# Nanobody design against a STAS/SEC14 domain-containing protein

The target was a STAS/SEC14 domain-containing protein from Sphingomonadales.

Target sequence: MSAEFSIEADPSRDLIRIRMSGFFTQADLLEFLAARRDAHAELHCGPNQHLTLNDLREMKIQSQEMVDAFRAILADPLYRSRRLAFVVGPTLARTQLMRALDARNARCFEDRWTAEAWLHLESAEAA

Starting nanobody, numbered sequentially along the chain: QVQLVESGGGSVQAGGSLRLSCAASGSISSIYIFGWFRQAPGKEREGVAALRKSNGGTYYANSVKGRFTVSLDNAKNTVYLQMNSLKPEDTALYYCAAAEEIPLGGNVYYSYNYWGQGTQVTVSA

Computed backbone of the complex, before any changes:
Amino acid sequence: MSAEFSIEADPSRDLIRIRMSGFFTQADLLEFLAARRDAHAELHCGPNQHLTLNDLREMKIQSQEMVDAFRAILADPLYRSRRLAFVVGPTLARTQLMRALDARNARCFEDRWTAEAWLHLESAEAA
Amino acid sequence: QVQLVESGGGSVQAGGSLRLSCAASGSISSIYIFGWFRQAPGKEREGVAALRKSNGGTYYANSVKGRFTVSLDNAKNTVYLQMNSLKPEDTALYYCAAAEEIPLGGNVYYSYNYWGQGTQVTVSA
């Protein structure tokens, strides 16, 4: 299955919503990076003050080279979110993803609603 | 092990109110979030409200904001869902759920491992 993704900004919530599926190639990553830049341009908050929700339930197991690429993408300080939540399925791809998330202080959830709730629960407390 | 027991469901006319309770017992120290979910016939289960156990922070589905309030009585380990201005579309089986923090690969994974049996809410026009 070829890669598909969407990136949507919700400026009213300072939130970037991402969905990713399939098996990514380097060309897919380049498209993703461009879309990420465009979505972040729609935000009204200062740098790194946004929240990120990434729904990865339909991601396939990626090659080690692609895992390393995603780890580098997550480490980019220009797009680092204040809080990062992932929605993951109960699959072997979950284990691969969790290793890629190491040192990012991310949280992983089985459902999108709880992930979005978590992002806002912590934001309300941080006031 | 955590056990969750809901109560307080029933039938009410539109515009009315109900208060659901969820008594939690057992090894609750690992619980991070309490959640209320609902499932109407022929529909998928959906989240209604969530409460962070440690600080009482809350989050609501857009369809119930301003009408429903979730709260926690720490002394009784009981979660409440106050439902006001009820509508026929609120008719559903309501579930209490609890999510644990599960360490995994240097990160944290949250899963709703504990669910109550559900309590029926019926709102007539």

All structures and binding outcomes described here were predicted, and none came from an experiment.

## Ala99→Val

Predicted affinity rose with Ala99→Val in the binder's CDR3. Alanine had made no consistent contact, whereas valine just reached Thr114 on a target helix. The branched side chain may have filled a little empty space, although the contact was light. This variant became the parent.

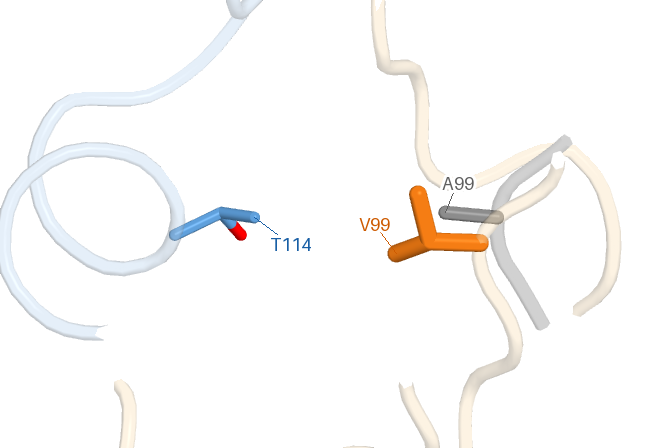
Ala99→Val beside target Thr114, with the old side chain in gray, the new one in orange and the target in blue. Only one of the repeated predictions is pictured each time, with dashes for its possible hydrogen bonds; the discussion ignores those that don't recur across predictions.

## Ser54→Lys

Ser54→Lys in CDR2 was predicted to be neutral. Neither serine nor the longer, positively charged lysine held a contact with the target, so the new charge apparently had no partner. The parent kept Ser54.

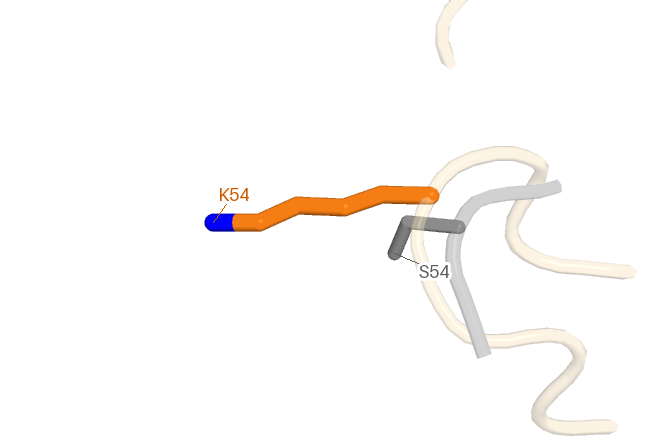
Ser54→Lys, with no target residue near enough to be shown.

## Asn107→Gly and Tyr112→Leu

A variant combining Asn107→Gly and Tyr112→Leu, both in CDR3, outperformed the parent in silico. Asn107 had rested against target Met98, while glycine only grazed Met98 and Ala106. Tyr112 had lain against target Asp111 and Thr114, hydrogen-bonding to the latter. Leucine kept the Asp111 contact and bonded through its backbone to target Glu110.

Elsewhere, binder Val99 settled against target Thr114, and binder Tyr110 against target Trp118. The binder lost hydrogen bonds from Tyr32 to target Trp118 and from the Tyr110 backbone to target Glu110, along with Tyr109's contact with target Phe109. Removing the ring at 112 may have let the loop reseat, but this variant alone could not separate the swaps. Both were carried forward.

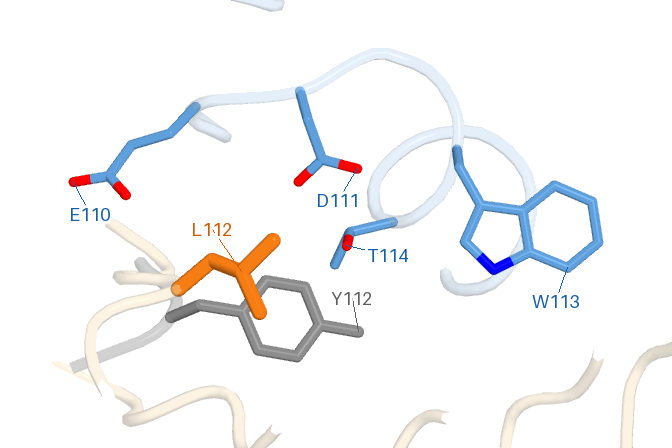
Tyr112→Leu with target Glu110, Asp111, Trp113 and Thr114.

## Arg52→Tyr

With Arg52→Tyr in CDR2, predicted affinity fell. Arginine had both leaned on target Leu121 and formed a salt bridge with neighboring Glu122, and tyrosine preserved only the packing. Binder Tyr32, Tyr59 and Tyr110 also lost their contacts with target Glu122, Leu121 and Trp118, respectively, although Tyr110 regained its backbone bond to target Glu110. The charge pair probably helped hold the binder against this helix, and Arg52 stayed.

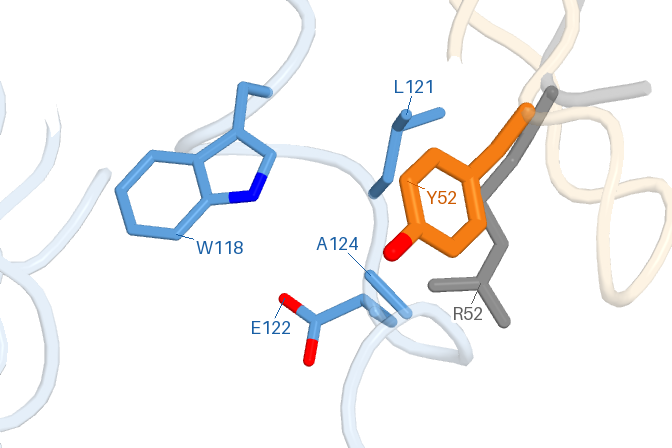
Arg52→Tyr with target Trp118, Leu121, Glu122 and Ala124.

## Gly107→Asn

The CDR3 reversion Gly107→Asn left predicted affinity about where it was. Asparagine fitted more closely than glycine against target Met98 and Ala106 and hydrogen-bonded to the Ala106 backbone, while binder Leu104 lost contact with target Arg94. Since either residue served at 107, the gain from the earlier pair most likely came from Tyr112→Leu. The parent retained glycine.

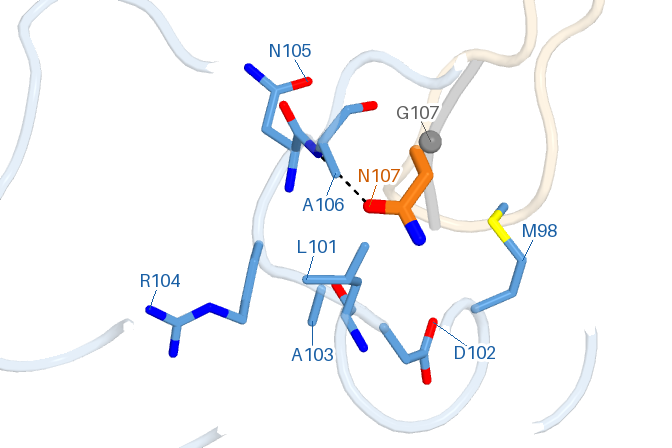
Gly107→Asn beside target Met98 and the stretch from Leu101 to Ala106.

## Tyr109→Lys

Tyr109→Lys in CDR3 was predicted to be strongly deleterious. Tyrosine had nestled among target Val88, Arg94, Cys108 and Glu110, with hydrogen bonds to Arg94 and Glu110. Lysine offered only a salt bridge to Glu110.

Next door, binder Val108 lost its packing against target Arg107 and its backbone bond to Cys108, and binder Leu104 parted from target Arg94. A new hydrogen bond from binder Tyr59 to target Glu116 did not compensate. A thin, charged chain probably could not replace the broad ring surface that seated the loop on the target strand. The swap was discarded.

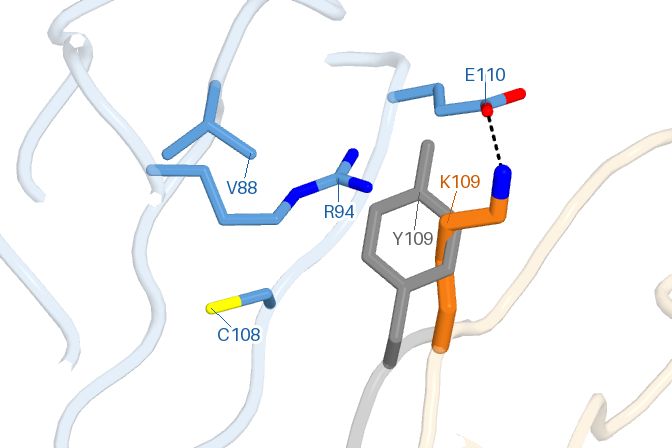
Tyr109→Lys among target Val88, Arg94, Cys108 and Glu110.

## Tyr32→Ile and Thr58→Tyr

Together, Tyr32→Ile in CDR1 and Thr58→Tyr in CDR2 came out level with the parent in the prediction. Tyr32 had lain against target Trp118 and hydrogen-bonded to Glu122, whereas isoleucine merely brushed Trp118. At 58, tyrosine kept threonine's light touch on target Leu121 and extended it to His120.

Binder Tyr110 also lost contact with target Trp118, and binder Arg52 came near the like charge of target Arg83. The swaps may each have mattered little or may have offset one another. Neither was kept.

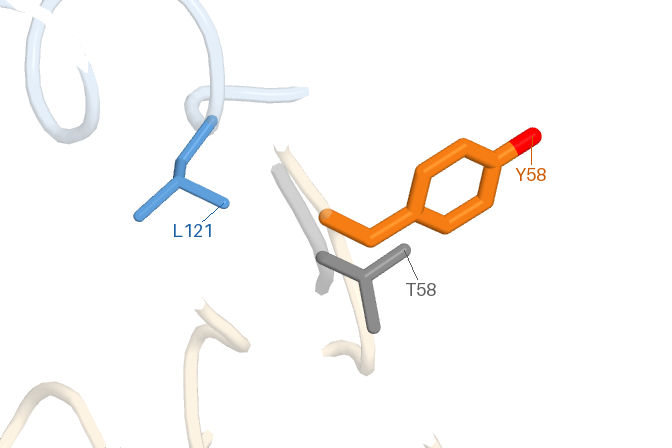
Thr58→Tyr beside target Leu121.

## Tyr109→Phe

The predicted effect of Tyr109→Phe in CDR3 was negligible. Phenylalanine gave up the hydrogen bonds to target Arg94 and Glu110 and the contact with Val88, but still sat against Arg94, Cys108 and Glu110. Binder Leu104 again lost target Arg94. Set beside the lysine result, this suggested that the ring mattered much more than its hydroxyl. Tyr109 remained in the parent.

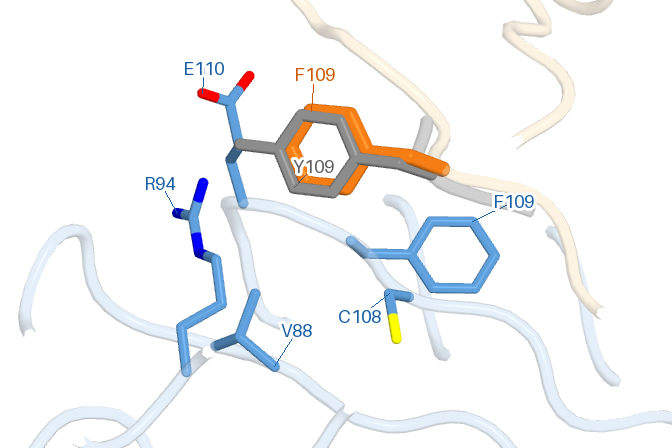
Tyr109→Phe among target Val88, Arg94, Cys108, Phe109 and Glu110.

## Gly106→Lys

Gly106→Lys in CDR3 made little difference to predicted affinity. Glycine had skimmed target Met98 and Arg104, and lysine made similarly faint contacts with target Arg104, Asn105 and Arg107, none of which offered an opposite charge. Binder Tyr32 regained its hydrogen bond to target Trp118, while binder Leu104 lost target Arg94. The position seemed to have room for a long side chain without rewarding it, and glycine stayed.

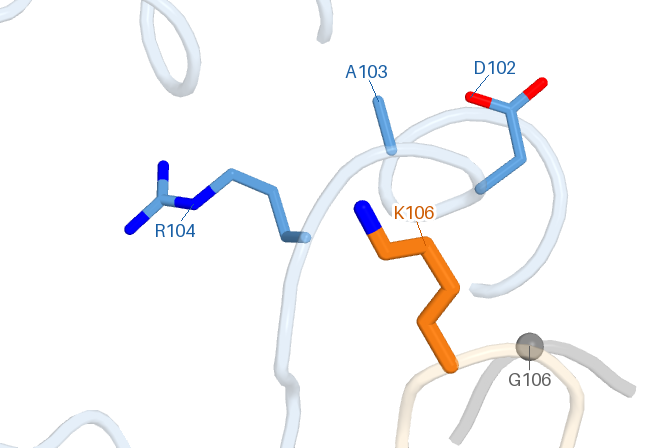
Gly106→Lys near target Asp102, Ala103 and Arg104.

## Phe34→Tyr and Val108→Thr

The variant carrying Phe34→Tyr in CDR1 and Val108→Thr in CDR3 roughly matched the parent in silico. Neither ring at 34 engaged the target. Threonine, similar in shape to valine, preserved the packing against target Arg107 and the backbone bond to Cys108, and added a backbone bond to Ala106.

Target Trp118 gained a hydrogen bond from binder Tyr32 but lost contact with binder Tyr110, and binder Leu104 left target Arg94. Neither swap was carried forward.

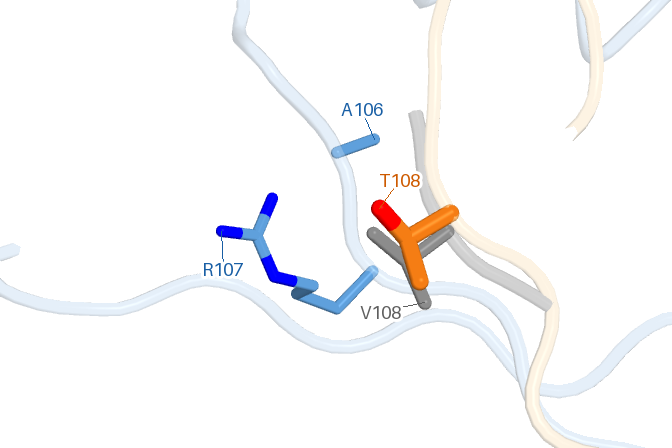
Val108→Thr beside target Ala106 and Arg107.

## Val108→Trp

At the same CDR3 position, Val108→Trp was predicted to be neutral. Like valine, tryptophan lay against target Arg107 and paired with the Cys108 backbone, and it also bonded to the Ala106 backbone. Binder Tyr110 gained a hydrogen bond to target Arg107 as binder Ser111 lost one to target Glu110. Tolerance of such different side chains suggested that the position worked mainly through its backbone in this pose. The parent kept valine.

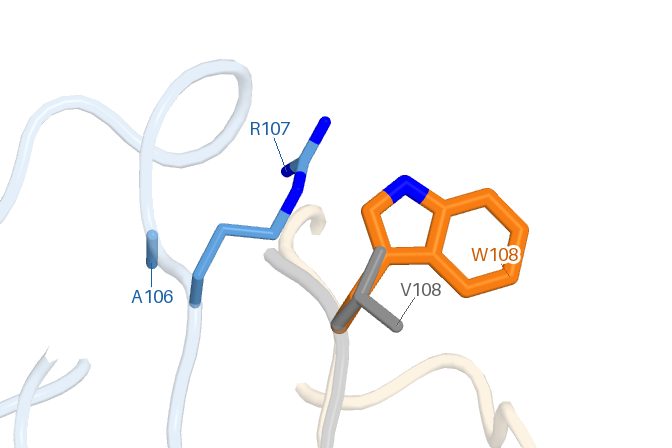
Val108→Trp beside target Ala106 and Arg107.

## Leu112→Lys

Predicted affinity rose sharply with Leu112→Lys in CDR3. The lysine's own contacts did not explain this: leucine had rested against target Asp111 and made a backbone bond to Glu110, whereas lysine only grazed Glu110.

Around it, however, CDR3 slid along the target strand by about one residue. Binder Tyr110 took over the site formed by target Val88, Arg94 and Glu110. Binder Tyr109 moved onto target Arg107, and binder Val108 onto target Met98 and Leu101. The backbones of binder Gly107, Tyr109 and Ser111 paired with the target strand at Ala106 and Cys108. Binder Glu101 also gained a salt bridge to target Arg107, and framework Phe37 reached target Asp111.

In exchange, binder Tyr32 and Asn62 lost their hydrogen bonds to target Glu122 and Arg13, respectively, and binder Leu104 lost target Arg94. Lysine tolerates solvent better than leucine and suits acidic surroundings, so it may have favored this new alignment. The variant became the parent.

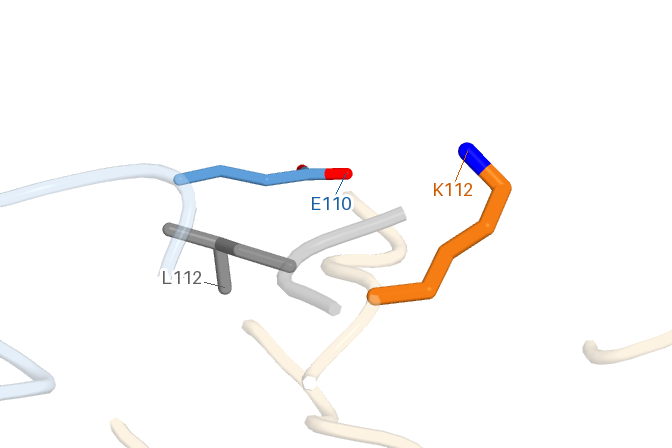
Leu112→Lys near target Glu110, with the old binder superimposed on the new pose.

## Thr58→Leu

Thr58→Leu in CDR2 had no appreciable predicted effect. Threonine had lightly touched target Leu121, and leucine only skimmed Leu121 and His120, while binder Ile33 lost its packing against target Leu121. As with tyrosine earlier, a larger side chain at 58 found no close fit. Threonine was retained.

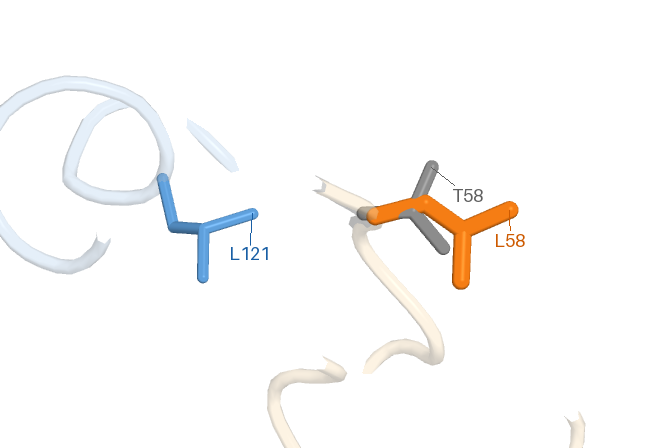
Thr58→Leu beside target Leu121.

## Leu104→Tyr

The CDR3 variant Leu104→Tyr came out behind in the prediction. Both side chains sat against Met98 on a target helix, and binder Tyr110 even gained a contact with target Cys108, so the contacts did not account for the decline. A compact aliphatic group may suit the methionine surface better than a longer ring with a polar tip. Leu104 stayed.

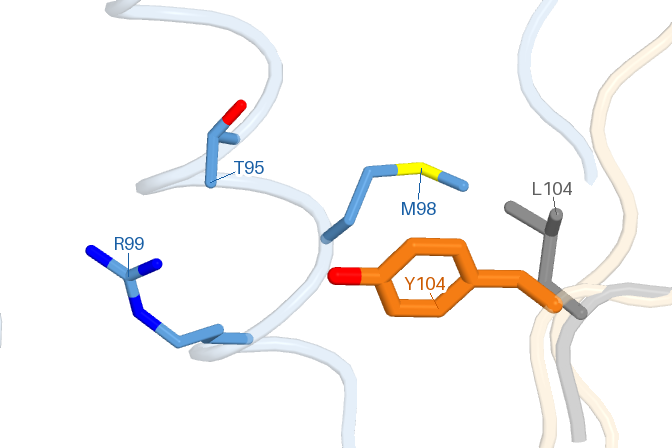
Leu104→Tyr with target Thr95, Met98 and Arg99.

## Leu51→Ile

Predicted affinity held steady with Leu51→Ile in CDR2. Leucine's marginal contact with target Leu121 disappeared when the side chain's branch point moved, suggesting that it had contributed little. The swap was not kept.

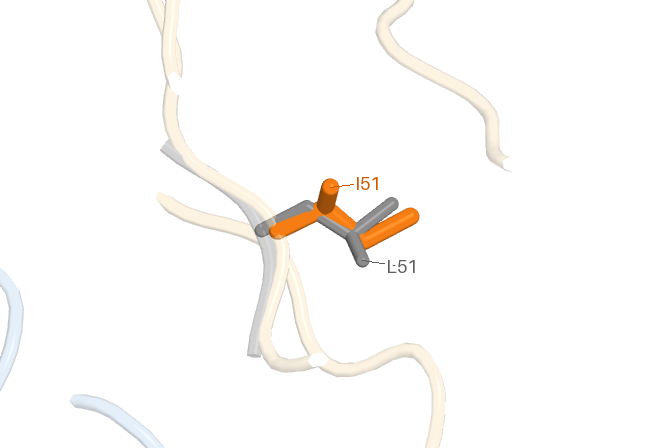
Leu51→Ile, with no target residue close enough to appear.

## Asn55→Ile

Asn55→Ile, also in CDR2, performed much like the parent in silico. Asparagine had brushed target Leu121, and isoleucine brushed both Leu121 and Glu125. The extra hydrophobic surface probably remained too exposed to help, and the parent kept asparagine.

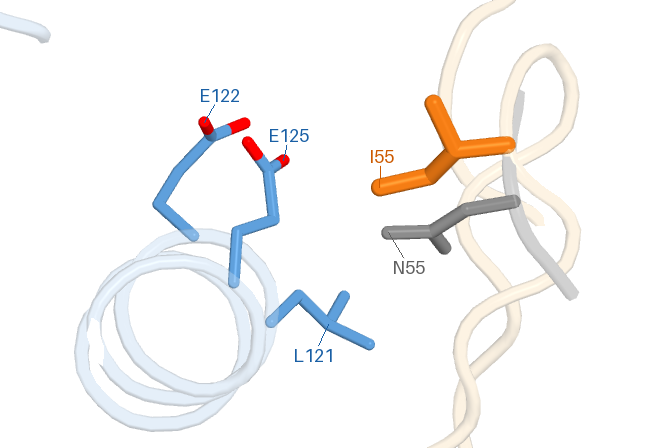
Asn55→Ile near target Leu121, Glu122 and Glu125.

## Val108→Ile

In CDR3, Val108→Ile was predicted to be neutral. With the loop in its shifted alignment, valine and isoleucine both lay against target Met98 and Leu101. Valine apparently covered this nonpolar patch well enough without another carbon, and it remained in place.

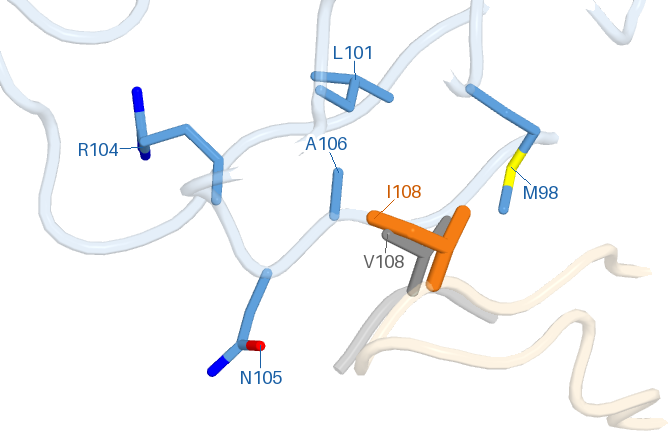
Val108→Ile with target Met98, Leu101, Arg104, Asn105 and Ala106.

## Tyr110→Asn

The predicted effect of Tyr110→Asn in CDR3 was negative. Tyrosine had fitted against target Val88, Arg94 and Glu110 and hydrogen-bonded to Glu110, while the shorter asparagine scarcely reached target Arg94 and Cys108. This echoed Tyr109→Lys in the earlier alignment: both swaps removed a ring from the same target site, probably leaving it poorly filled. Tyr110 was retained.

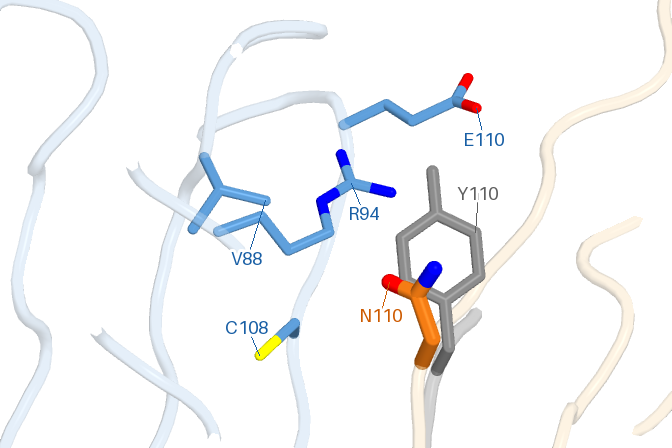
Tyr110→Asn among target Val88, Arg94, Cys108 and Glu110.

## The resulting design: Ala99→Val, Asn107→Gly and Tyr112→Lys

The best design overall was the parent established by Leu112→Lys. It came out far ahead of the starting nanobody in the prediction, and its interface was modelled with confidence.

Final sequence: QVQLVESGGGSVQAGGSLRLSCAASGSISSIYIFGWFRQAPGKEREGVAALRKSNGGTYYANSVKGRFTVSLDNAKNTVYLQMNSLKPEDTALYYCAAVEEIPLGGGVYYSKNYWGQGTQVTVSA

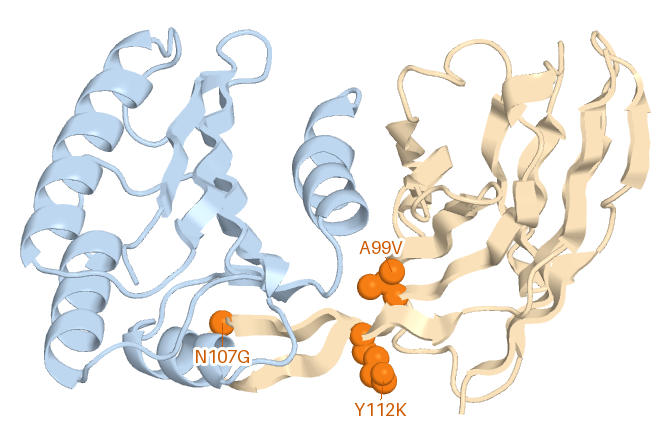
The final complex, with the target in pale blue, the binder in pale orange and the side chains changed from the start as orange spheres.

## What the predictions favored

The clearest preference was for an aromatic ring against target Val88, Arg94 and Glu110, supplied first by binder Tyr109 and later by Tyr110. Phenylalanine served about as well in the earlier alignment, but placing lysine or asparagine at this site lowered predicted affinity. Alongside it, CDR3 paired backbone to backbone with target Ala106 and Cys108.

The predictions also favored valine over alanine at binder position 99, against target Thr114, and leucine over tyrosine at 104, against target Met98. Valine or isoleucine sufficed at 108, and glycine and asparagine were interchangeable at 107 before the loop shifted. At 112, lysine surpassed leucine, which appeared to surpass tyrosine, probably through loop placement more than direct contact.

Charge appeared useful where it had a partner, as with binder Arg52 and target Glu122. The salt bridge from binder Glu101 to target Arg107 fitted that pattern but was not tested by a swap. Binder Tyr32, Ile33, Phe37 and Tyr59 covered the target helix from Trp113 to Leu121 with aromatic and aliphatic surface, though only Tyr32 was varied. Swaps at the peripheral binder positions 34, 51, 54, 55, 58 and 106 brought no predicted gain. The changes to avoid, by these predictions, were emptying the aromatic site, breaking the Arg52 salt bridge and enlarging Leu104 to tyrosine.